The starting design is a 92-residue minibinder set against a bacterial thioesterase superfamily protein.

Target: MNDFSTKLELRIDWSEIDLFEHVNNVAISKYIQSARVNYLETIGLMQLQSETKKGPILVSTTCQFRKPLFYPGQVSIYSKVEFIKNTSFGIKHIIYNEQNEISAEAQDIIVFFDFNNNAKLIIPNEIREKIETVER

Starting design: SNHLYLVQLNPAIMEEKDGKIVITAQVQPGDNPKNALPVNITVDAGSSEDEIANAFKEAARKAMAGYPEYAEALEAALDVADKWIKEWLRER

In silico complex, binder last:
Amino acid sequence: MNDFSTKLELRIDWSEIDLFEHVNNVAISKYIQSARVNYLETIGLMQLQSETKKGPILVSTTCQFRKPLFYPGQVSIYSKVEFIKNTSFGIKHIIYNEQNEISAEAQDIIVFFDFNNNAKLIIPNEIREKIETVER
Amino acid sequence: SNHLYLVQLNPAIMEEKDGKIVITAQVQPGDNPKNALPVNITVDAGSSEDEIANAFKEAARKAMAGYPEYAEALEAALDVADKWIKEWLRER
């Protein structure tokens, strides 16, 4: 997959298989969560949150399942920011199976939030620039 | 208090069968999977893209009627689902 900014590889765990021998939907959501955190770490938002109590908050996530995943195997998850607004940005994720076929797609909406004052904040220029650099 | 709420929307299956579009999904307020609510629609395959997407969005709104504090987050998720449903319909 060209032009995606981050890649995460995960091994499928046997415990993630349902009675129909497919990776269950809960596990796919956890893969997306791992990719989300990986992106947020890459742009420094997780550290900023721990240092300042201002950071990302997930307000929505949507997932579309295309092809089942099977054990044993590995998944590759690619992520990029699709848009940046004043207080929010969107991350797209694509999960590939070992045959490089799309297994699932997801879209997150992340808001920059002040956890002390319970208020949305304008995304700092420092973070906006890091996203733009990663997305170059 | 909390000004932002999480909505997770996971369409499990979209298919065309016997002249119908069937969408089977779940909408989940917050991060607890036990709170997931089914959203299932069946509509005529000849319906317009808007009719099919709106049927899904109305079903999701109805499922989430007990969670009015999630309304803003739900609409954000439904805007994404609207685009995904229409893209799927154009590619079928």

All binding effects and structures described here come from computational prediction, not laboratory testing.

The binder's first strand pairs with a target strand, V7 and L9 making backbone hydrogen bonds to target V59, T61 and C63. Binder L4 rests among target I57, V111, F113 and K120. On the binder's second helix, E72 forms a salt bridge with target K120, V80 meets target T62 and Q107, and W84 lies against target Q64.

## Round 1: P11I

The P11I variant's predicted affinity is far higher than the starting design's. Proline only grazes the target strand, whereas isoleucine makes backbone hydrogen bonds with target C63 and F65. Proline lacks an amide hydrogen, so replacing it probably lets the pairing extend. Binder W84 also gains contact with target T62, C63 and A106. This variant becomes the parent sequence.

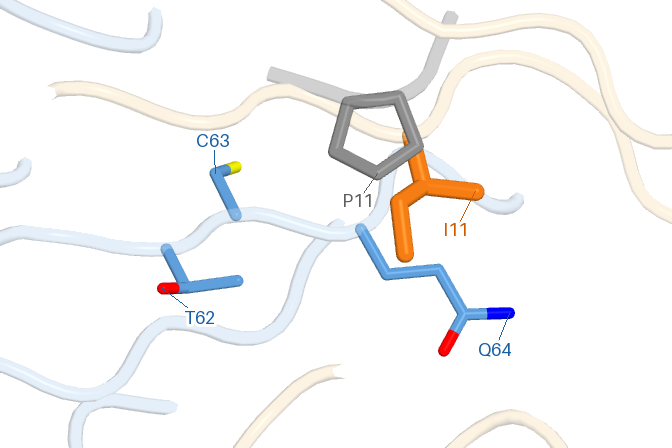
P11I beside target T62, C63 and Q64, with the old side chain gray, the new one orange and target residues blue. Throughout, dashed lines are the polar contacts of just the one model drawn; the text follows the consensus of the predictions, so the two can differ.

## Round 2: E72L/A76V

E72L/A76V appears to impair predicted binding. On the helix, V76 settles against target I109, but L72 gives up the salt bridge to target K120 and finds no lasting partner. That loss may outweigh the hydrophobic gain, and the parent sequence stays.

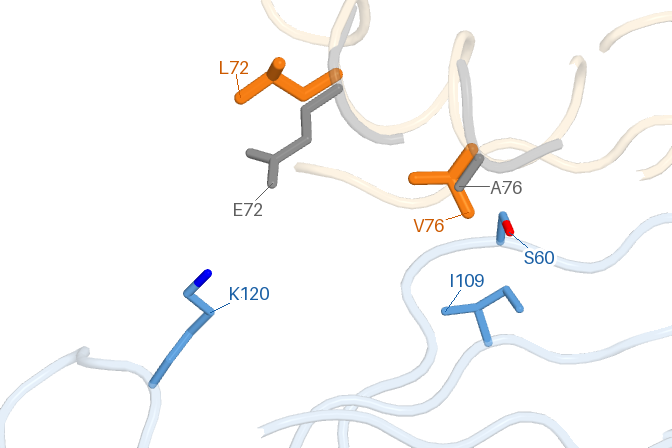
E72L and A76V with target S60, I109 and K120.

## Round 3: N10V/V80Y

The N10V/V80Y variant shows reduced binding in the model and is dropped. V10 keeps the contact with target F65. Y80 adds target I109 and a hydrogen bond to target Q107, but binder L6 loses target S60, so the bulky ring may disturb the neighbouring fit.

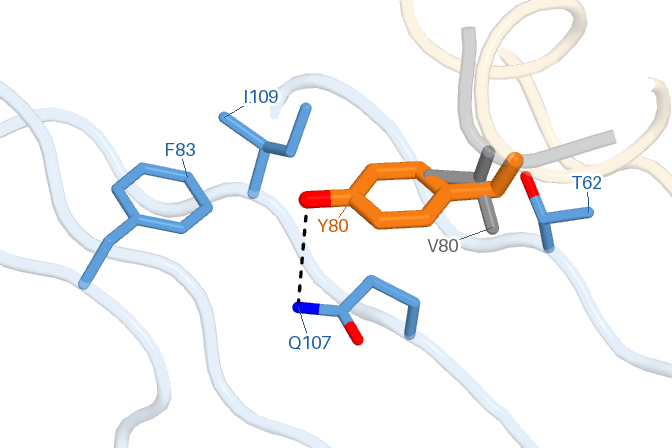
V80Y with target T62, F83, Q107 and I109.

## Round 4: E72F/V80G

Computed binding strength for E72F/V80G seems lower than for the parent sequence. F72 trades the salt bridge for contact with target V59, while G80 leaves target T62 and only skims Q107. Glycine may also loosen the helix. Neither change is kept.

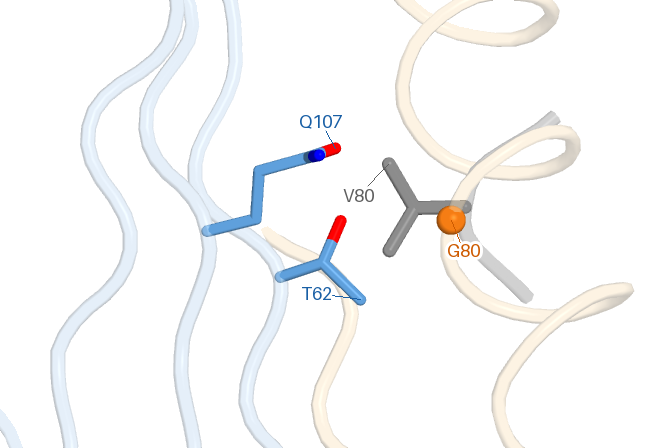
V80G with target T62 and Q107.

## Round 5: V7A/Q8L

With V7A/Q8L, predicted binding comes out weaker, and the parent sequence stands. A7 retains the strand's backbone bonds, L8 still meets target T61, and binder A77 gains a hydrogen bond to target T62. These contacts do not explain the decline.

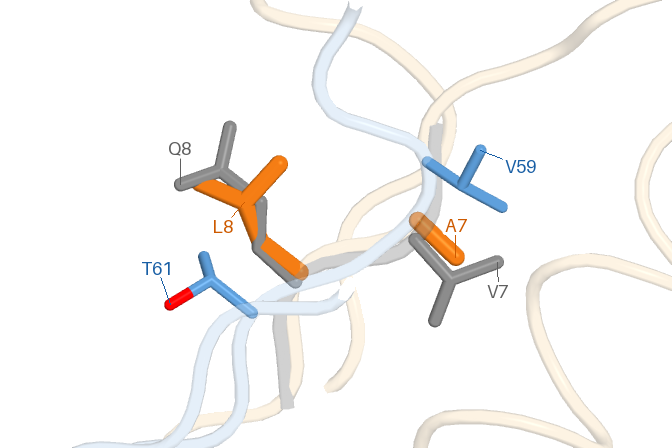
V7A and Q8L with target V59 and T61.

## Round 6: I11V/A77Q

The computed binding outlook for I11V/A77Q is strongly negative, and the pair is discarded. The binder can no longer be placed reliably, so its new contacts are unknown. A77 sits close to target S60 and T62, where glutamine may not fit, though the strand change could also contribute.

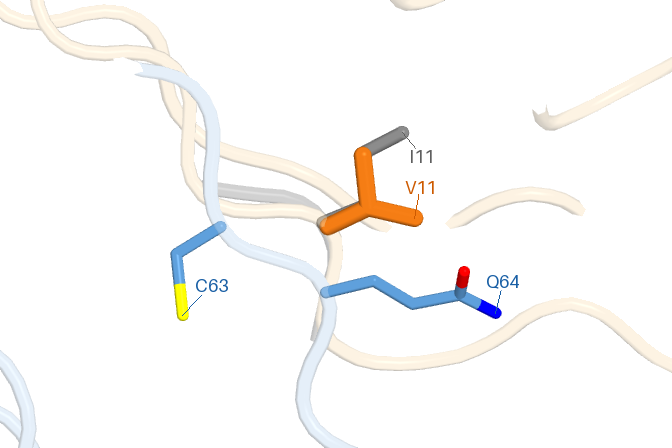
I11V with target C63 and Q64.

## Round 7: L4E/A73K

Seemingly, the L4E/A73K variant's modelled affinity is far below that of the parent sequence. E4 loses target I57 and F113, a hydrophobic patch that probably suits a charge poorly. K73 reaches target V59, but the neighbouring binder E72 loses its salt bridge. Both changes are dropped.

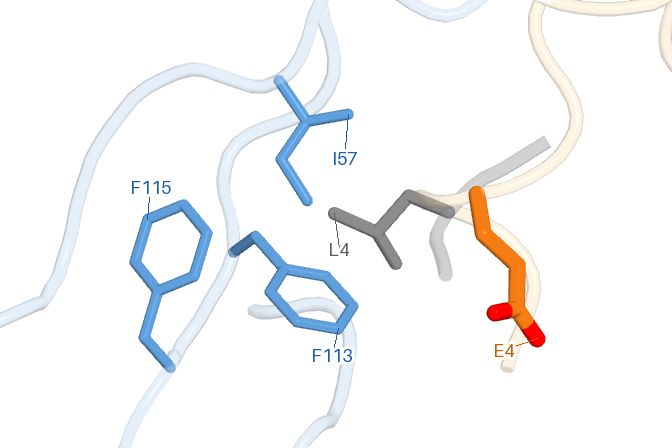
L4E with target I57, F113 and F115.

## Round 8: A77R/V80E

A77R/V80E appears to impair predicted binding severely and is not kept. The binder shifts to another pose, with both new residues hydrogen-bonding to target S60 and position 80 leaving target T62 and Q107 for I109. The original fit may lack room for long, charged side chains on this helix face.

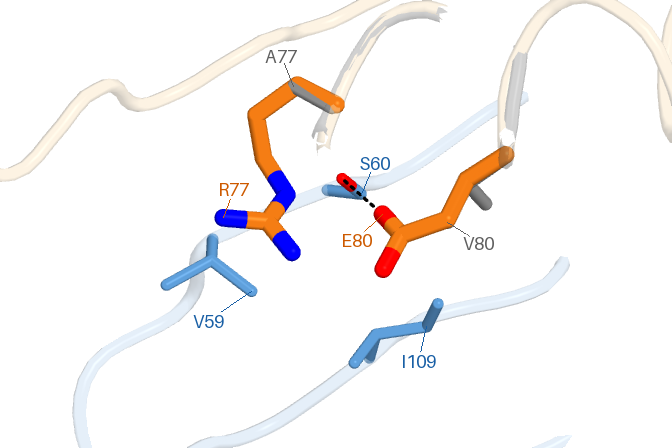
A77R and V80E with target V59, S60 and I109, the old binder overlaid on the new pose.

## Round 9: N10F/A73P

The N10F/A73P variant shows improved binding in the model and becomes the parent sequence. F10 covers target C63 as well as F65, plausibly burying more nonpolar surface. P73, like alanine, only brushes target V59 and S60. The contacts point toward F10, but neither change is tested alone.

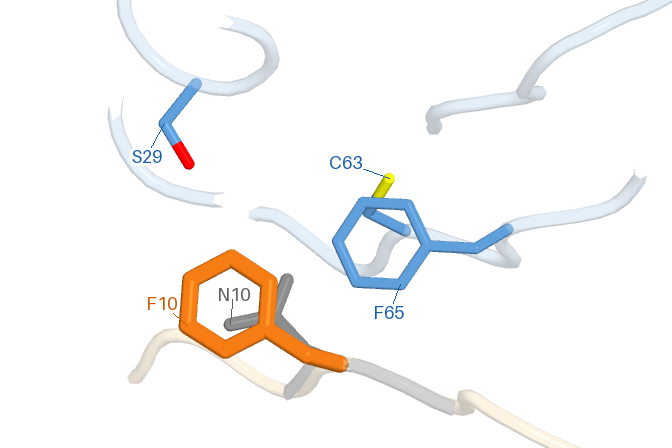
N10F with target S29, C63 and F65.

## Round 10: F10W/I11F

Predicted binding strength for F10W/I11F seems lower than for the parent sequence, which stays. W10 keeps the same partners, and F11 adds target T62 while preserving the backbone bonds. Binder N2 loses target N118. The larger rings may fit less comfortably, though the contacts give no clear cause.

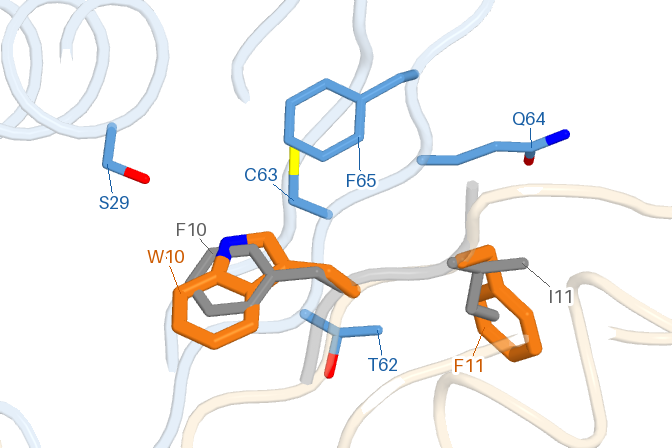
F10W and I11F with target T62, C63, Q64 and F65.

## Round 11: N2S/F10M

With N2S/F10M, modelled binding comes out about equal to the parent sequence. In the binder's opening loop, S2 turns a packing contact with target N118 into a backbone hydrogen bond. M10 retains target C63 and F65 and adds N25, suggesting that methionine can stand in for the ring. Neither is carried forward.

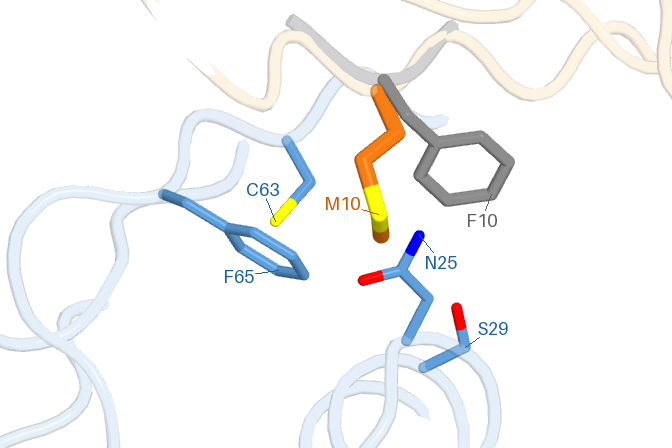
F10M with target N25, S29, C63 and F65.

## Round 12: V7Q/A76M

The predicted binding outlook for V7Q/A76M is roughly neutral, leaving the parent sequence in place. Q7 keeps the bonds to target V59 and T61, as these run through the backbone. M76 reaches target I109, while binder N2 loses target N118.

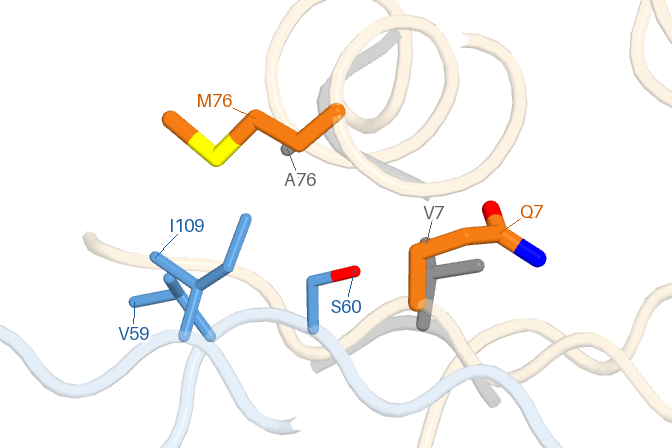
V7Q and A76M with target V59, S60 and I109.

## Round 13: L4I/E87R

Seemingly, the L4I/E87R variant's computed affinity is higher, and it becomes the parent sequence. I4 stays on the hydrophobic patch, exchanging target V111 for K120. Where E87 has no lasting partner, R87 forms a salt bridge with target E105, although it also nears the positive target residues R66 and K92. Either change could account for the gain.

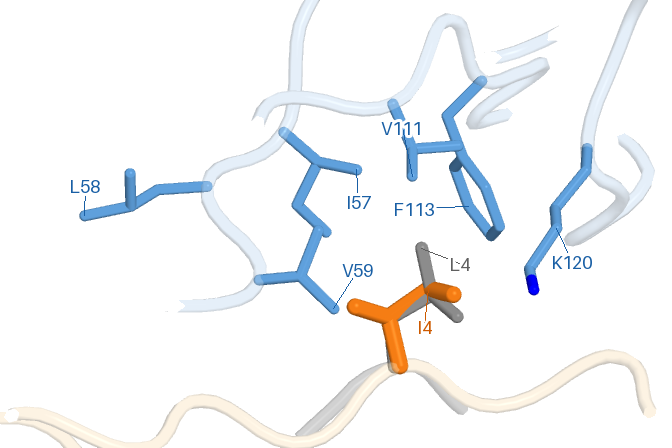
L4I with target I57, V59, V111, F113 and K120.

## Round 14: A12S

A12S appears to have essentially no effect on predicted binding and is not retained. Either residue at this loop position only grazes target F65, so the added hydroxyl seems to find little use.

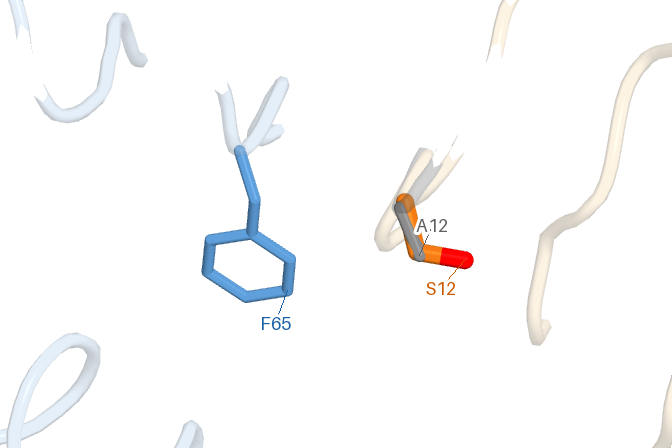
A12S with target F65.

## Round 15: A12S/P73D

The A12S/P73D variant shows reduced binding in the model and is dropped. Since A12S alone is neutral, P73D is the likelier cause. Both positions remain marginal contacts, but binder E72 loses its salt bridge, and binder N2 and I11 lose packing against target N118 and Q64, respectively. A negative charge beside E72 may unsettle the helix's placement.

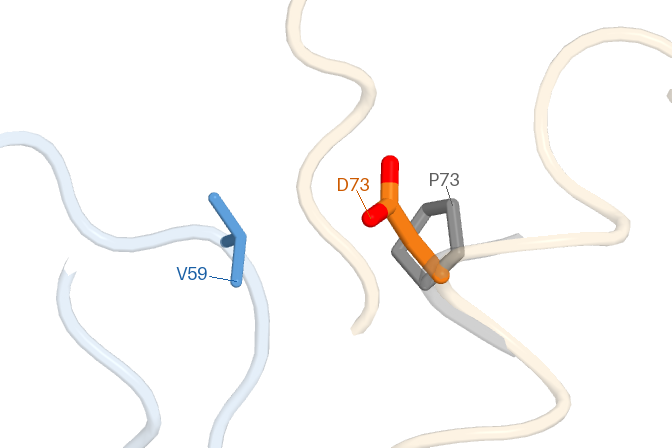
P73D with target V59.

## Round 16: Q8M/I13P

With Q8M/I13P, predicted binding comes out stronger than for the parent sequence, and both changes are kept. M8 meets target T61 as glutamine does. P13 lies against target F65 and R66, where isoleucine has no stable contact. The backbones of binder I11 and A12 gain hydrogen bonds to target Q64, which binder M14 leaves. Proline may steady the loop, but its share cannot be separated from methionine's.

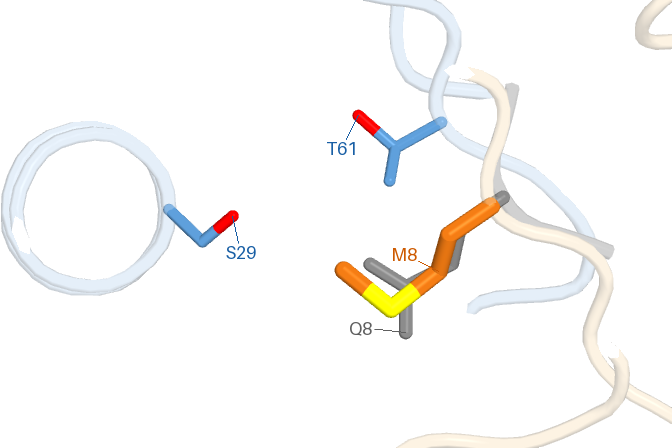
Q8M with target S29 and T61.

## The resulting design

The best design carries L4I/Q8M/N10F/P11I/I13P/A73P/E87R. It is predicted to bind far better than the starting design, with a confidently modelled interface.

Final design: SNHIYLVMLFIAPMEEKDGKIVITAQVQPGDNPKNALPVNITVDAGSSEDEIANAFKEAARKAMAGYPEYAEPLEAALDVADKWIKRWLRER

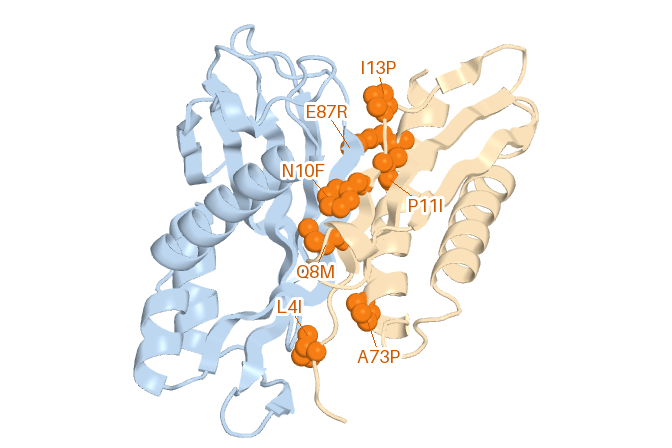
The final complex, with the target pale blue, the binder pale orange and side chains that differ from the start as orange spheres.

## What this target wants

The predictions favor a binder strand whose positions 7, 9 and 11 pair with the target backbone from V59 to F65. Isoleucine in place of proline at 11 is the only gain traced to a single change. Around that strand, the better designs have an aliphatic residue at 4 against target I57 and F113, phenylalanine or methionine at 10 over target C63 and F65, and methionine at 8 together with proline at 13.

On the binder's helix, they favor glutamate at 72 for target K120, a small residue at 77, valine at 80, tryptophan at 84 and arginine at 87 near target E105. Though the evidence comes from paired changes, the predictions argue against losing the E72 salt bridge, placing a charge at 4 or 73, enlarging 77, enlarging 10 and 11 together, or putting glycine, tyrosine or glutamate at 80.